# A minibinder against a bacterial nucleotidyltransferase

The target is a bacterial nucleotidyltransferase.

Target sequence: MIPEELSLVSDDLTRITARLAEVLVMEKSDVIRDSAVKRFELCFESAWKAIKVFARLQGKECYSPRECFRTAYQLGLVHYETDWLDMVKDRNEVTHLYKEDFANEVYGRLPRYLAHFQTLIEALKIRSKDFASPST

Starting binder sequence: NLSDEIDEAIDDEYERMIEALLARFQELQRQLRANPGSEELKAKIAATLQATTAVVRAQERHRRAWRERRAQ

Computed backbone of the complex, before any changes:
């Protein structure tokens, strides 16, 4: 049986990641770009929260996105530490000061970030079996 | 050592593939802006997104195996 909290956060990440994928096949416009960037922010938030839950089940605590992504790398949940840390930089920048030129740059990176969210979802599914209880 | 050089070269090839797919995404978006509503272009974009994920997954598998060899 997979722990309920891990299942809930993994489902959240799956749903918002699908929403990001949907918007990326739409014609780019200022509205679609801004929607895609917002969906990226939501994916980012869901991803580090899911990692936080996973890490806790492995006996590790992490308290920030950067720390959680580094912990995920240390636990072998992900193998792209630098790309996850690049997401932290982009997420912080779009939150602090939203500029159209920077939003366009982030938009161009979203297919790579989407690929990482989808890969993380698969890794969480595989690794969640580590916590499944055998029959009592 | 020679094994690390080979593994690094393989990883570099994955990075080049991903960069090419990102460039293809941007070009397809430019074409879609010139022909809005094209279902053919939207399908090509979806395929590019799927290909990008497939390459990232393959690179993750390579990096996992590389880490395991180095940990021995």
């Amino acid at each position: 049986m997979i722990p309920e909290e891990l299942s809930l956060v993994s489902d959240d990440l799956t749903r918002i990641t699908a929403r990001l994928a949907e918007v990326l096949v739409m014609e780019k416009s200022d509205v679609i770009r801004d929607s895609a960037v917002k969906r990226f922010e939501l994916c980012f938030e869901s991803a580090w929260k899911a990692i936080k839950v996973f890490a806790r089940l492995q006996g590790k605590e992490c308290y920030s996105p950067r720390e959680c992504f580094r912990t995920a790398y240390q636990l072998g949940l992900v193998h792209y530490e630098t790309d996850w840390l690049d997401m932290v930089k982009d997420r912080n920048e779009v939150t602090h000061l939203y500029k159209e030129d920077f939003a366009n740059e982030v938009y161009g990176r979203l297919p790579r970030y989407l690929a990482h969210f989808q890969t993380l979802i698969e890794a969480l599914k595989i690794r969640s079996k580590d916590f499944a209880s055998p029959s009592t | 050592n020679l094994s690390d050089e080979i593994d690094e070269a393989i990883d570099d090839e994955y990075e080049r593939m991903i960069e090419a797919l990102l460039a293809r995404f941007q070009e397809l978006q430019r074409q879609l802006r010139a022909n809005p509503g094209s279902e053919e272009l939207k399908a090509k974009i979806a395929a590019t997104l799927q290909a990008t994920t497939a390459v990232v997954r393959a690179q993750e598998r390579h990096r996992r195996a590389w880490r395991e060899r180095r940990a021995q």

Every structure and binding effect described here is a computed prediction, not a measurement.

## Around the target's H79 and Y80

The first design makes Q26L, K42L and R63D in the starting binder, our parent. Q26 and K42 graze the target's G108 and V25, respectively, while R63 rests against its H79 and Y80. On this prediction, the substitutions would weaken binding. No reliable bound arrangement emerges, so reasons are inferences: aspartate may be too short to cover those two rings.

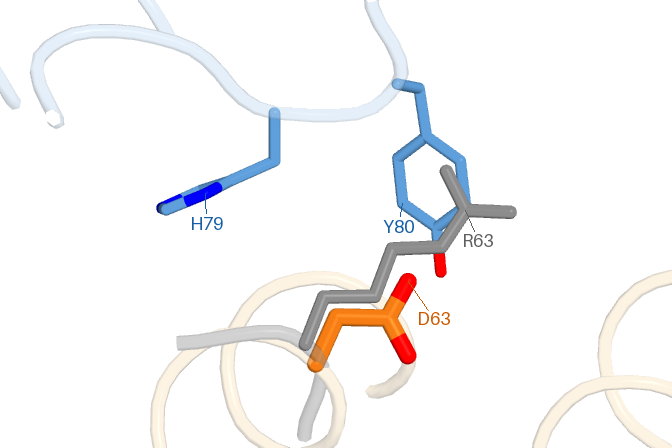
R63D beside the target's H79 and Y80, with the old side chain gray, the new one orange and target residues blue. These views use one predicted model apiece and draw its polar contacts as dashes; some don't hold up in repeat predictions, and the text doesn't count them.

Next come F25I, E60Y and R63E. F25 lies against the target's Y107 and P111. E60, like R63, touches the target's H79 and Y80, and it also hydrogen-bonds to the H79 backbone. With these in place, the modelled binder engages the target worse than the parent does. Its placement is uncertain, but tyrosine may crowd the loop where glutamate fitted.

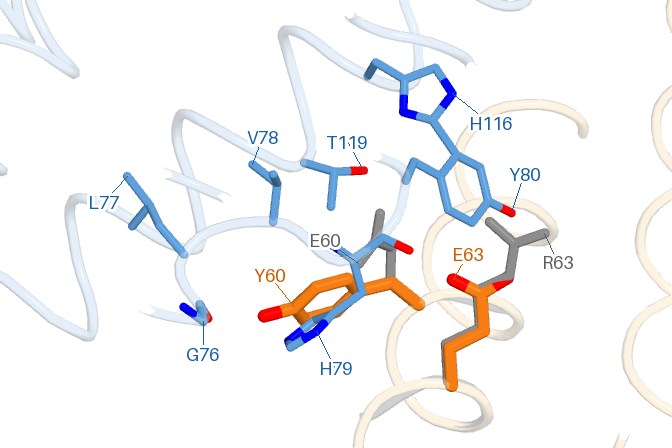
E60Y and R63E, overlaid on the parent's pose, near the target's H79, Y80 and H116.

## The target's R112, E27 and A115

Another design combines E15D, R33D and T52E. E15 forms a salt bridge with the target's R112, R33 skims its E27, and T52 brushes its P111, R112 and A115. In the prediction, the set appears to impair binding, leaving no dependable pose. D15 may fall short of the arginine, D33 may repel the target's E27, or E52 may lack room.

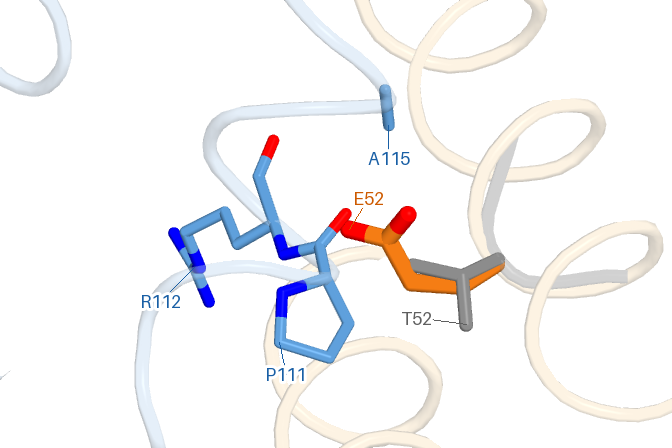
T52E, overlaid on the parent's pose, near the target's P111, R112 and A115.

Now consider E19A, L32V and P36V. E19 has no lasting partner, while L32 and the loop residue P36 both lean on the target's E27. Binding is predicted to be weaker, and the complex is poorly defined. Valine reaches less far than leucine, and losing proline may loosen the turn between the binder's helices.

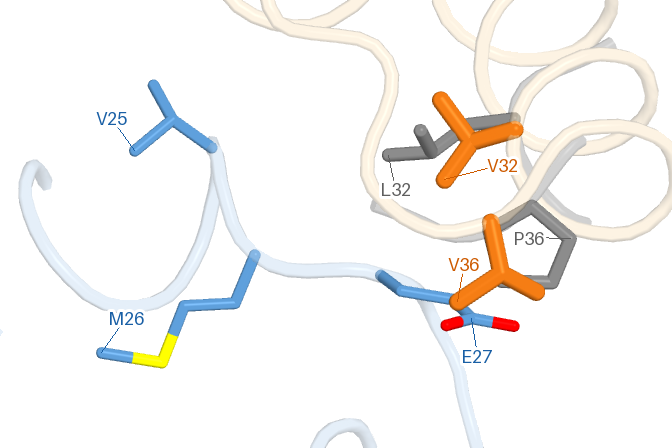
L32V and P36V near the target's V25, M26 and E27.

The following design carries I18K, F25N and V56P. I18 lies along the target's R112, F25 covers its Y107 and P111, and V56 meets its Y80 and A115. The target is engaged less well than by the parent in the model, which settles on no clear pose. Each substitution is suspect: lysine brings positive charge toward an arginine, asparagine gives up nonpolar surface, and proline disrupts a helix.

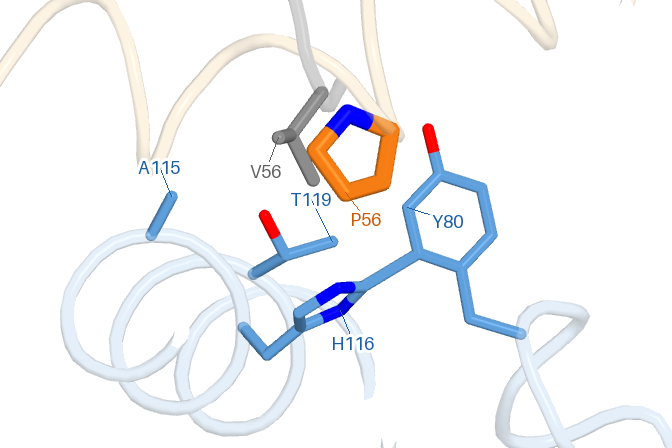
V56P, overlaid on the parent's pose, near the target's Y80, A115 and H116.

## The target's H79 loop and neighboring helices

E19D, E60Q and R63K alter one binder residue without a steady partner and the pair that touch the target's H79 and Y80. They appear to have essentially no effect on predicted binding, and the parent stays. D19 gains a salt bridge to the target's R112. Q60 keeps the H79 contact and backbone hydrogen bond but loses Y80, while K63 touches both rings. Similar reach and polarity probably matter more here than a negative charge at 60.

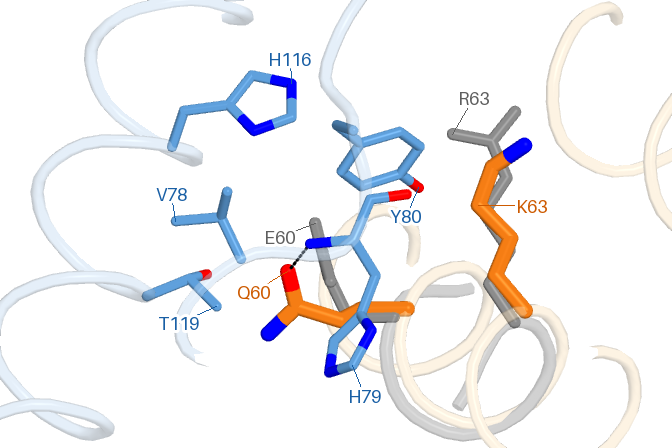
E60Q and R63K beside the target's H79 and Y80.

F25I returns with R57Y and E60D. F25 contacts the target's Y107 and P111, R57 touches its T119 and forms a salt bridge with its E122, and E60 bonds to its H79 backbone. On this prediction, binding would be about the same, and the parent is kept. The pose is too uncertain to explain why, but the result cautions against calling any of these three binder residues indispensable.

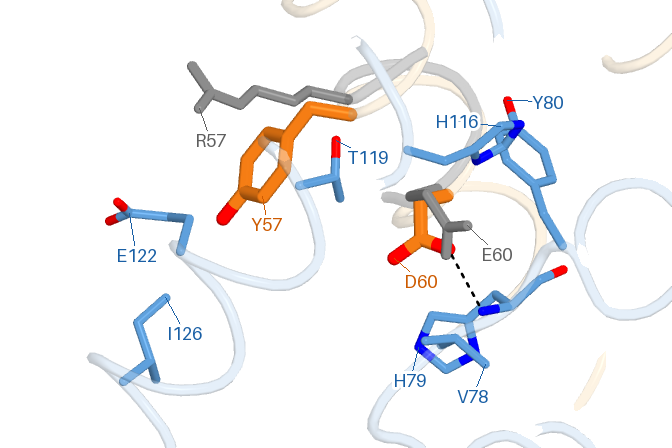
E60D and R57Y near the target's H79, T119 and E122.

Take L22W, F25H and R67N next. L22 sits against the target's P111 and R112, beside F25 on its Y107 and P111. R67 lies along the target's Y73 and hydrogen-bonds to that residue's backbone. Modelled engagement is poorer than the parent's, with no trustworthy placement. Tryptophan may overfill its space, histidine makes a nonpolar contact more polar, and asparagine probably cannot reach as arginine does.

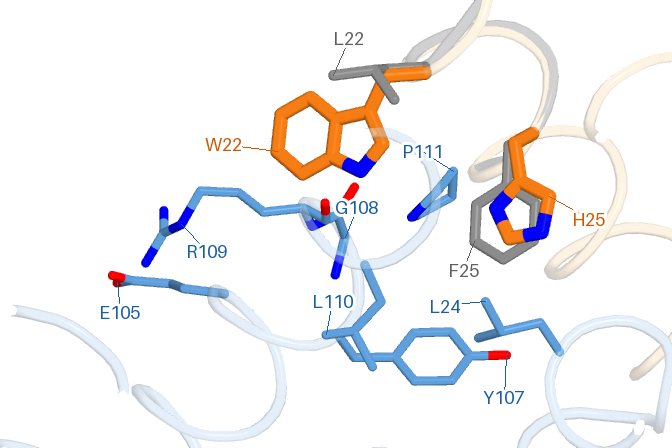
L22W and F25H, overlaid on the parent's pose, near the target's Y107, G108 and P111.

T53Y, Q59Y and R63M change the binder's second helix. T53 nestles against the target's A115 and Q118, hydrogen-bonding to the latter. Q59 has no regular contact, and R63 covers the target's H79 and Y80. These substitutions appear to impair computed binding. The pose is unresolved, but a tyrosine at 53 could wedge the facing helices apart.

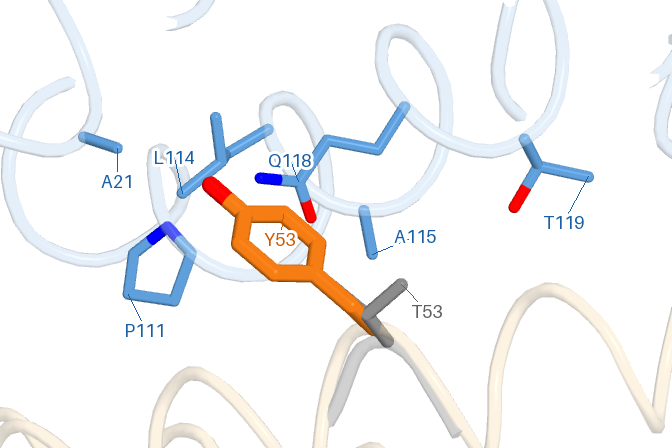
T53Y, overlaid on the parent's pose, near the target's A115, Q118 and T119.

## The target's R112 and aromatic residues

E15D, I18E and Q59D place new acidic side chains at two positions touching the target's R112, and at one without a steady partner. The prediction is for weaker binding, without a convincing bound structure. Opposite charge alone is apparently not enough: glutamate may poorly replace isoleucine against the arginine's hydrocarbon stem.

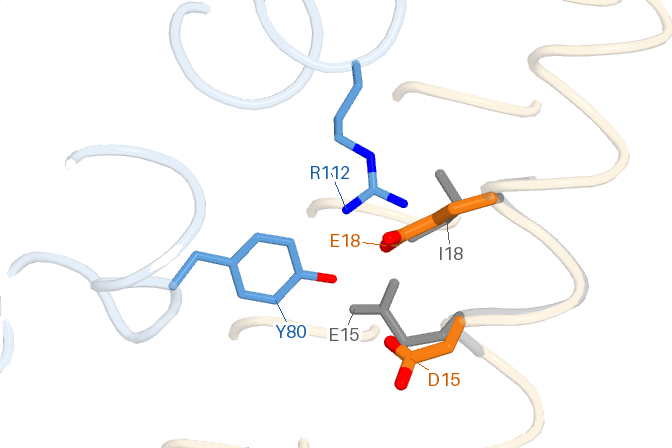
I18E and E15D, overlaid on the parent's pose, near the target's Y80 and R112.

In F25V, R63F and R67L, the outgoing residues all touch target rings: F25 meets Y107 and P111, R63 meets H79 and Y80, and R67 meets Y73. With this trio, predicted engagement falls below the parent's, and the binder's position is unclear. Valine offers less surface, and leucine's side chain cannot hydrogen-bond to the target's Y73 backbone. Long, positive side chains may suit this end better than nonpolar ones.

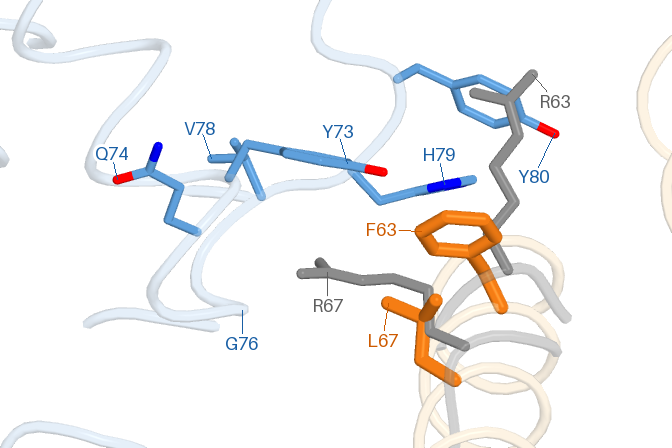
R63F and R67L near the target's Y73, H79 and Y80.

Then come E19Q, V56W and R57K. E19 makes no consistent contact, V56 fits against the target's Y80 and A115, and R57 reaches its T119 and E122. The combination appears to weaken predicted binding and yields no firm pose. Since lysine keeps the positive charge, tryptophan's bulk in a valine-sized space is the likelier cause.

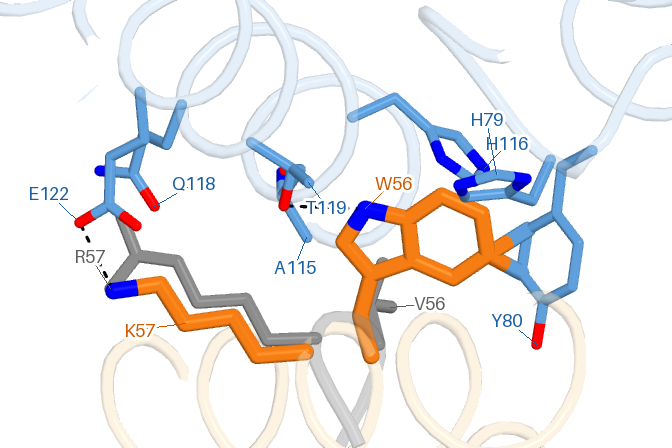
V56W and R57K near the target's Y80, A115 and E122.

## The target's L24, V25 and P111

I45Y, L49Y and E60T replace binder residues that touch, in turn, the target's V25, its L24, P111 and L114, and its H79 and Y80. On this prediction, they would loosen binding. No pose is well supported, but two tyrosines may be too large and polar for this nonpolar patch, and threonine may not reach the target's H79 backbone.

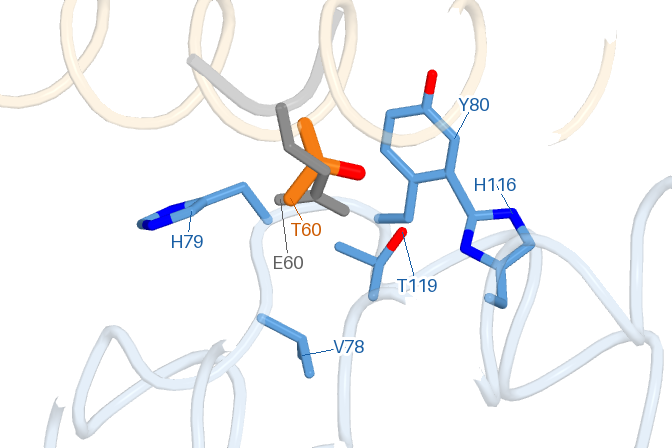
E60T, overlaid on the parent's pose, near the target's H79, Y80 and T119.

The next design has L2P, L22Q and A46I. L2 has no stable target contact, L22 lies against the target's P111 and R112, and A46 only grazes its V25. With these in place, the target is predicted to be engaged far better, and this design becomes the parent. I46 now presses against the target's V25, Q22 keeps R112 but leaves P111, and P2 remains without a partner. Filling the gap beside V25 is a plausible cause, though no design isolates it.

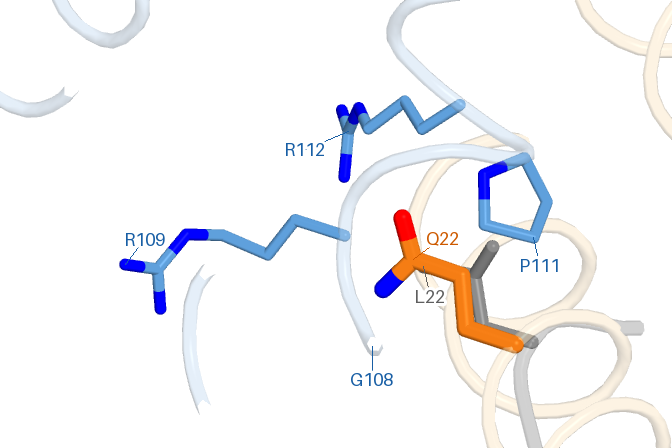
L22Q near the target's P111 and R112.

On this parent come E15H, Q29Y and L32V. E15 pairs with the target's R112 but also lies near its like-charged D83. Q29 hydrogen-bonds to the target's Y107 and to the backbone of its L24, M26 and K28, while L32 touches its E27. The set appears to impair modelled binding severely, with no credible pose, and is dropped. Tyrosine probably cannot reproduce glutamine's hydrogen-bond network, and histidine gives up the salt bridge.

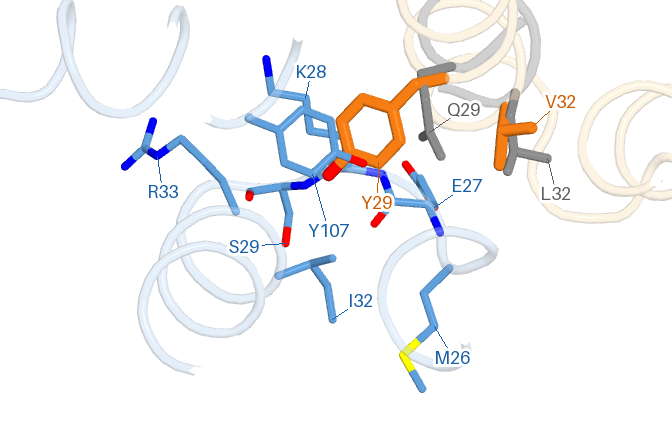
Q29Y and L32V, overlaid on the parent's pose, near the target's M26, E27, K28 and Y107.

From the same parent come I45L, A47L and T52A. I45 contacts the target's V25, A47 has no steady partner, and T52 lightly touches its P111, R112 and A115. On this prediction, binding would be much stronger, and all three are kept. L45 stays on the target's V25, L47 makes no lasting contact, and A52 still skims P111 and A115. Elsewhere, the binder's R57 regains its salt bridge to the target's E122, and E60 gains contact with its T119. Leucine and alanine favor helices and may seat this one better, but the local contacts do not explain so large a gain.

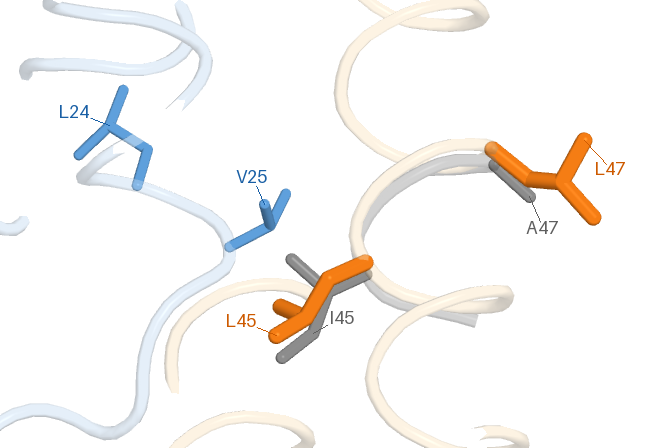
I45L and A47L near the target's L24 and V25.

## What the target asks of a binder

The best design carries L2P, L22Q, I45L, A46I, A47L and T52A. It is predicted to bind far better than the starting binder, through a confidently modelled interface.

Its sequence: NPSDEIDEAIDDEYERMIEALQARFQELQRQLRANPGSEELKAKLILTLQAATAVVRAQERHRRAWRERRAQ

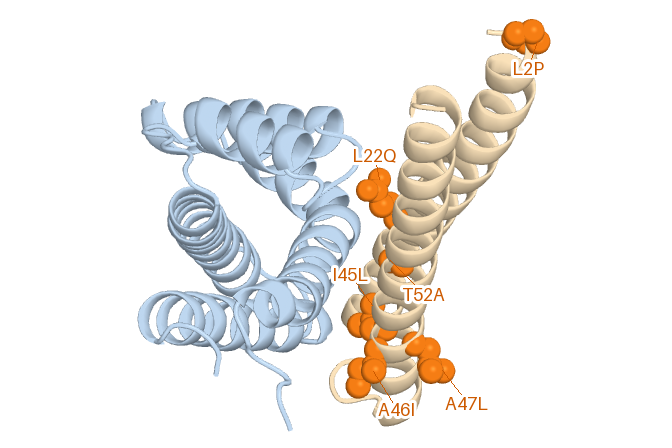
The final complex, with the target pale blue, the binder pale orange and side chains that differ from the start as orange spheres.

The predictions favor a snug nonpolar center, with the binder's F25, L45, I46 and L49 covering the target's L24, V25, Y107, P111 and L114. Compact residues at binder positions 52, 53 and 56 suit the surface around the target's A115.

Around that center, they favor polar groups with enough reach. The binder's Q29 bonds to the target's backbone and Y107, while L32 and P36 rest on its E27. The target's R112 takes a salt bridge from E15, a hydrogen bond from Q22 and nonpolar contact from I18. Binder position 60 accepts glutamate or glutamine against the target's H79 backbone, and 63 accepts arginine or lysine over its H79 and Y80. In the best design, R63 also pairs with the target's D83, R57 with its E122, and R67 bonds to its Y73 backbone and H79.

The predictions disfavor designs with large rings at binder positions 22, 29, 45, 49, 53 or 56, proline in the middle of a helix, charge at 18, or acidic or nonpolar residues at 63. Because substitutions always come in groups, these preferences remain inferences about individual positions.